User: The target is a ChsH2 rubredoxin-like zinc ribbon domain-containing protein from Alcaligenaceae.

Target sequence: MSIKVSQCCSCGHLVYPARLWCPACGHDQARAAAVEYAELQAWTVLPSRDGAPATVVATVRALPVGPVLVVRLEESPVQAGQRLSLFERDMDGQALPCARVLAEPQT

Starting minibinder: MRLVLRLWRRLMRRHASPAFAERAAAFMQQFLYTEPVPGPLSRRMRRRQKRAFRRELLRFAALFGIVSPADLRALDEMTEAYARLLQ

All structures and binding outcomes here are computed predictions, not measurements. How does L63H, in the binder's third helix, compare with this starting baseline?

Model: It is predicted to bind far worse. L63 nestles against the target's V70, V71, R72, L96 and P97, and its backbone hydrogen-bonds to R72. The mutant has no reliable pose, but a polar ring plausibly suits this mostly hydrophobic patch poorly.

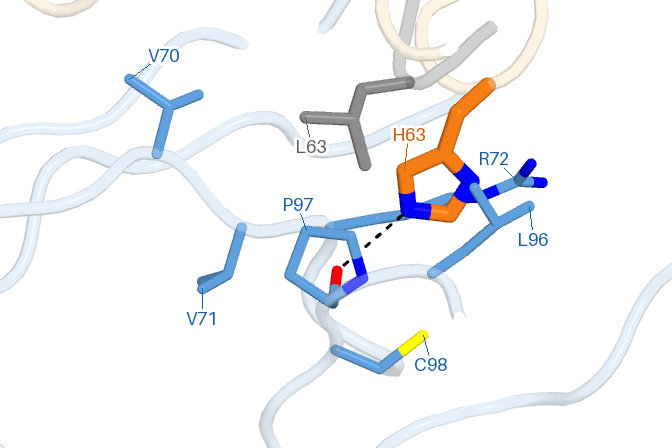
L63H, with the old side chain in gray, the new one in orange, and target V70, V71, R72, L96 and P97 in blue. These views use one predicted model apiece and draw its polar contacts as dashes; the text goes by what most predictions agree on, which may be fewer bonds.

User: What about Q49V and L63D together, both in helix 3?

Model: The pair underperforms badly in silico. In the baseline, Q49 rests on target L20, but the mutant cannot be placed with confidence. Putting a charge in L63's hydrophobic site is a likely cost, although the two edits' effects cannot be separated.

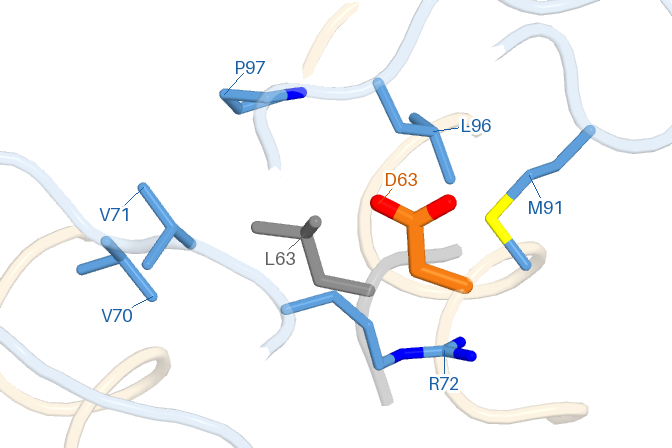
L63D laid onto the baseline pose, near target V70, V71, R72, M91, L96 and P97.

User: And F20Q, in helix 2?

Model: This mutant is predicted to bind far better and becomes the baseline. F20 lies against target T44 and L46. Q20 keeps the L46 contact and hydrogen-bonds to the backbone of V45, which suggests that this strand rewards a polar partner. Elsewhere, binder E35 gains a salt bridge with target R19, binder Q30 meets V68, and binder F27 trades T44 for A42.

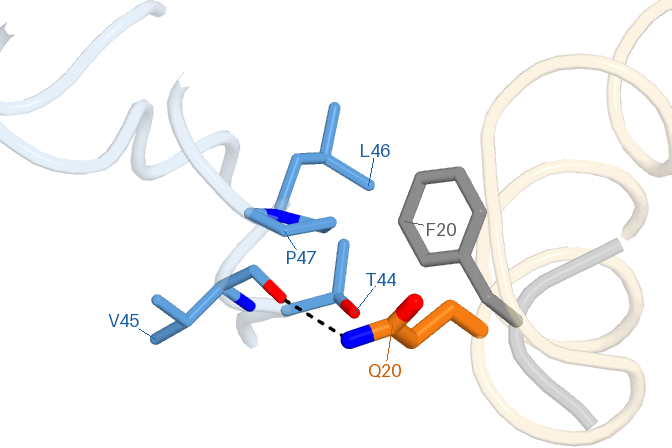
F20Q beside target T44, V45, L46 and P47.

User: How does L63Q fare on that baseline?

Model: It underperforms by a wide margin in silico, with no dependable pose. Glutamine is roughly leucine's size, so its polar amide is probably a poor substitute against target V70, V71, L96 and P97.

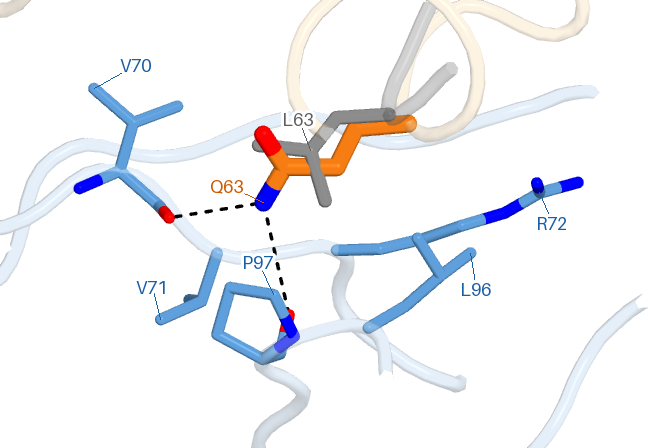
L63Q with target V70, V71, R72, L96 and P97.

User: What does F27Q do in helix 2?

Model: It outperforms the baseline in silico and is carried forward. F27 touches target A42, W43, V57, A58, T59 and V70. Q27 still touches V57 and V70, and it hydrogen-bonds to T44, T59 and the backbone of V57. The amide appears to satisfy polar groups that the ring can only cover. Binder Q20 also settles against T44 and V45, and L63 reaches V57.

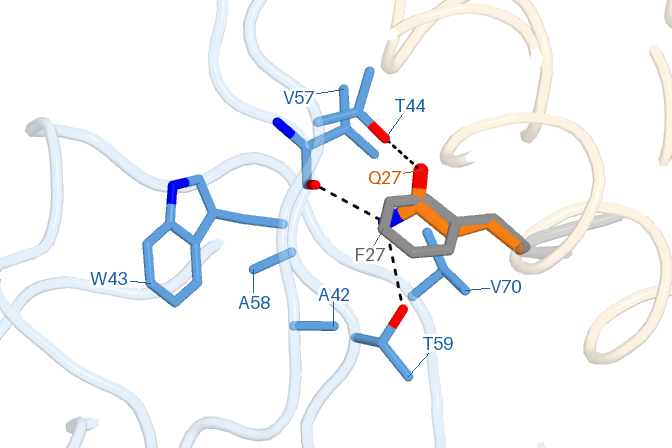
F27Q among target A42, W43, T44, V57, A58, T59 and V70.

User: And F64W, in helix 3?

Model: Predicted binding is about the same, so F64 stays. Phenylalanine contacts target T44, L46 and V57, while tryptophan keeps only T44 and V57, and binder Q20 loses its packing on T44 and V45. The larger ring seems tolerated without adding anything.

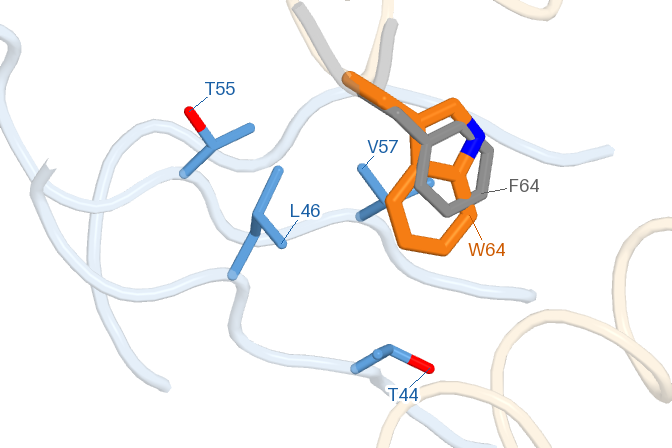
F64W near target T44, L46, T55 and V57.

User: What happens with R59M, in the same helix?

Model: The mutant is predicted to bind worse, and R59 is retained. Arginine hydrogen-bonds to target Y16 and the backbone of A95. Methionine instead leans on Q94, L96 and P97, and that packing apparently does not repay the lost bonds.

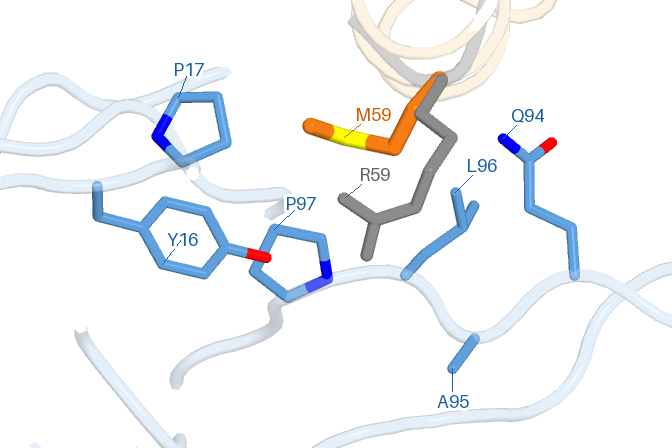
R59M with target Y16, P17, Q94, A95, L96 and P97.

User: How about A24Y in helix 2, combined with L63I?

Model: In silico, this mutant greatly underperforms, and neither edit is kept. The binder's A24 makes a backbone hydrogen bond to target T44, whereas Y24 only presses against it. I63 keeps most of leucine's contacts but loses target L96. The bonds from binder R23 to W43 and from Q27 to T44 also disappear, as does Q20's packing on V45. Tyrosine may crowd helix 2, or the beta-branched isoleucine may fit poorly, but neither can be singled out.

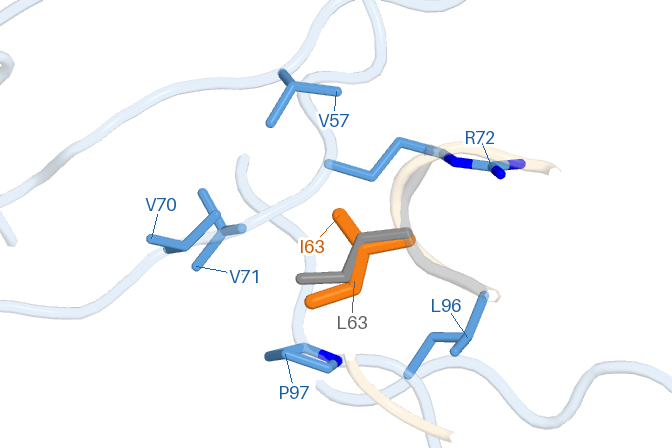
L63I against target V57, V70, V71, R72, L96 and P97.

User: And L63F alone?

Model: It is predicted to bind far worse. Phenylalanine touches the same target residues as leucine and keeps the backbone bond to R72, so its own contacts do not explain the drop. Its bulk may shift helix 2, where R23 loses its bond to target W43, Q20's packing moves from V45 to L46, and F31 replaces Q27 against V70.

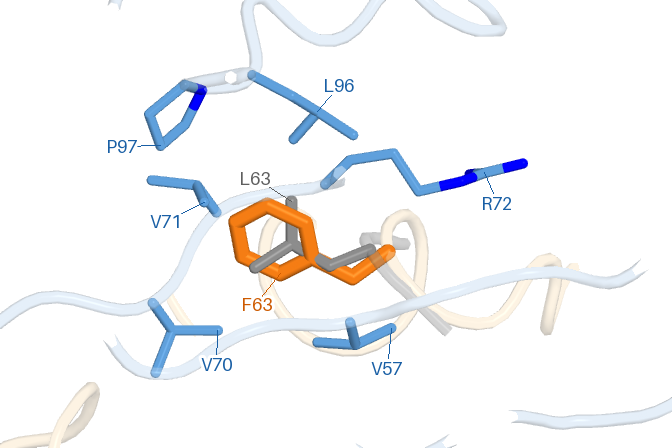
L63F among target V57, V70, V71, R72, L96 and P97.

User: What about L63R?

Model: Arginine underperforms severely in silico, so L63 remains. There is no trustworthy pose from which to read new contacts. A long, charged side chain presumably fits badly on leucine's hydrophobic patch, especially beside the target's own R72.

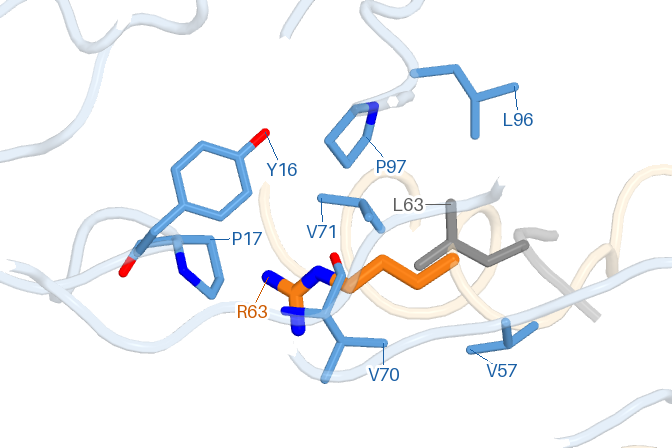
L63R with target Y16, P17, V57, V70, V71, L96 and P97.

User: How does L58F, also in helix 3, compare?

Model: It ties with the baseline in silico and is not adopted. L58 only grazes target Q94, and F58 makes no lasting contact, so this position probably contributes little to the interface.

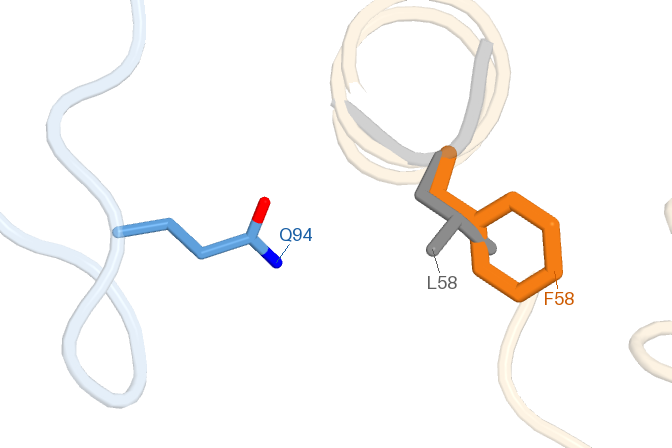
L58F near target Q94.

User: And V37W, in the loop between helices 2 and 3?

Model: Predicted binding is essentially unchanged, and V37 stays. Valine has no consistent target contact, while tryptophan reaches target W21. The contacts do not show why this added aromatic packing brings no gain.

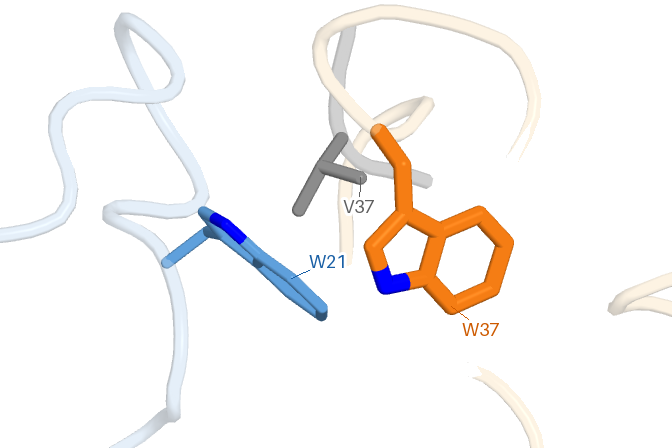
V37W beside target W21.

User: What does P38T do in that loop?

Model: The mutant is predicted to bind about as well as the baseline, which keeps P38. Proline just brushes target G26, and threonine finds no stable partner, so little seems to be lost or gained.

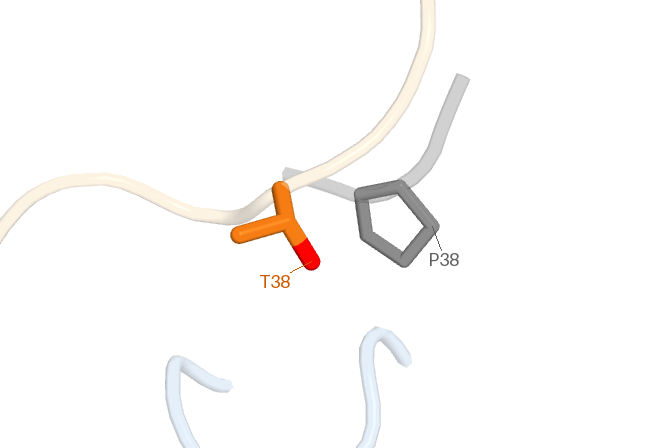
P38T, with the old binder laid onto the new pose and no target residue close enough to draw.

User: How about R23V, in helix 2?

Model: It underperforms in silico and is dropped. R23 hydrogen-bonds to the backbone of target W43 and lies against T44. Valine touches both, but its side chain cannot form that bond, a likely reason for the decline. Binder L63 also loses target V57, while binder G65 gains a backbone bond to target R49.

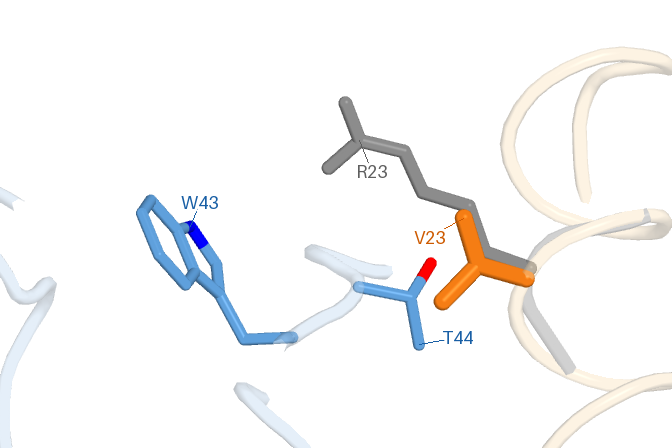
R23V next to target W43 and T44.

User: What about Y33D in helix 2, together with P36R in the loop?

Model: This mutant is predicted to bind better, and both edits enter the baseline. Y33 only skims target H13, V15, R19 and P23, and D33 has no persistent contact. P36 has none either, but R36 rests on target P23. Nearby, binder F31 gains packing on R19, and binder T34 meets V15 and makes a backbone bond to R19, although Q20 loses T44. The end of helix 2 may sit more snugly, but neither edit can take the credit alone.

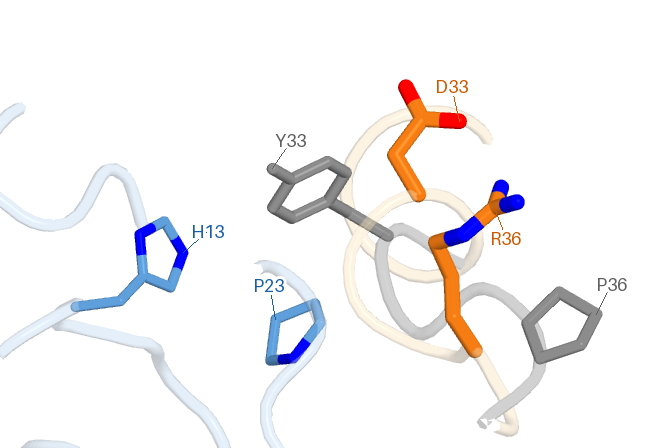
P36R and Y33D with target H13 and P23.

User: And M12S in helix 1 with R48H in helix 3?

Model: The pair comes out about level in silico, so the baseline stands. S12 gives up methionine's contact with target L46, while H48 touches target L20 as arginine does. Binder R36 gains contact with G26 and a bond to the backbone of target A24. That may offset the losses, which include Q27's packing on V57 and T34's backbone bond to R19.

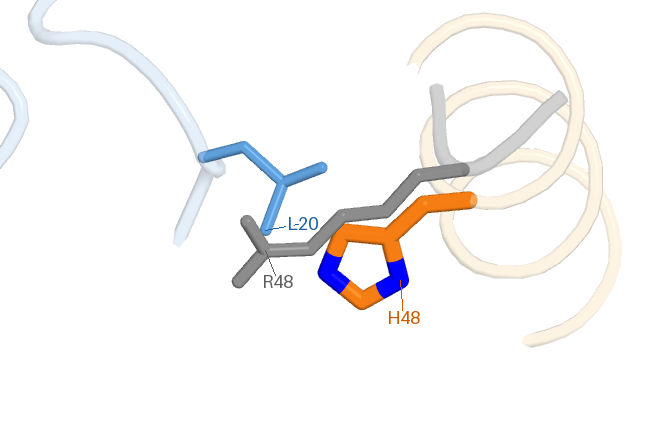
R48H beside target L20.

User: Which design ranks highest overall?

Model: The one carrying F20Q, F27Q, Y33D and P36R. It is predicted to bind far better than the start, with a confidently modeled interface.

Its sequence is: MRLVLRLWRRLMRRHASPAQAERAAAQMQQFLDTERVPGPLSRRMRRRQKRAFRRELLRFAALFGIVSPADLRALDEMTEAYARLLQ

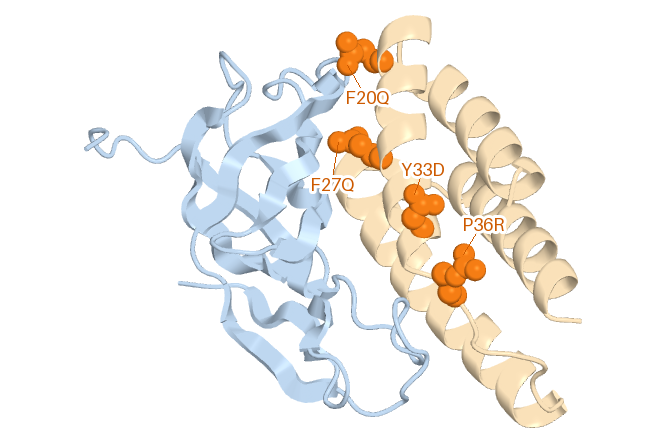
The final complex, with the target in pale blue, the binder in pale orange, and the side chains changed by F20Q, F27Q, Y33D and P36R as orange spheres.

User: What does this target want from a binder?

Model: The predictions favor hydrogen-bonding side chains along helix 2. Binder Q20 and R23 pair with the target backbone at V45 and W43, and Q27 pairs with T44, T59 and the V57 backbone. At each of these binder positions, the polar residue outperforms the hydrophobic alternative in silico.

On helix 3, they favor leucine at position 63, against target V70, V71, R72, L96 and P97. Shape seems to matter as well as hydrophobicity, since even phenylalanine fares far worse. Around it, binder F60 and F64 supply aromatic packing, with tryptophan tolerated at 64, and R59 supplies hydrogen bonds to target Y16 and A95.

Toward the target's loops, D33 and R36 are favored as a pair. Binder F31, T34 and E35 engage target R19, while binder L41 and M45 cover W21, though no mutant tests those positions.

The predictions argue against polar, charged or bulkier residues at binder position 63, and against trading hydrogen bonds for hydrophobic packing at 20, 23, 27 or 59. Larger aromatic side chains at 37, 58 or 64 bring no predicted gain.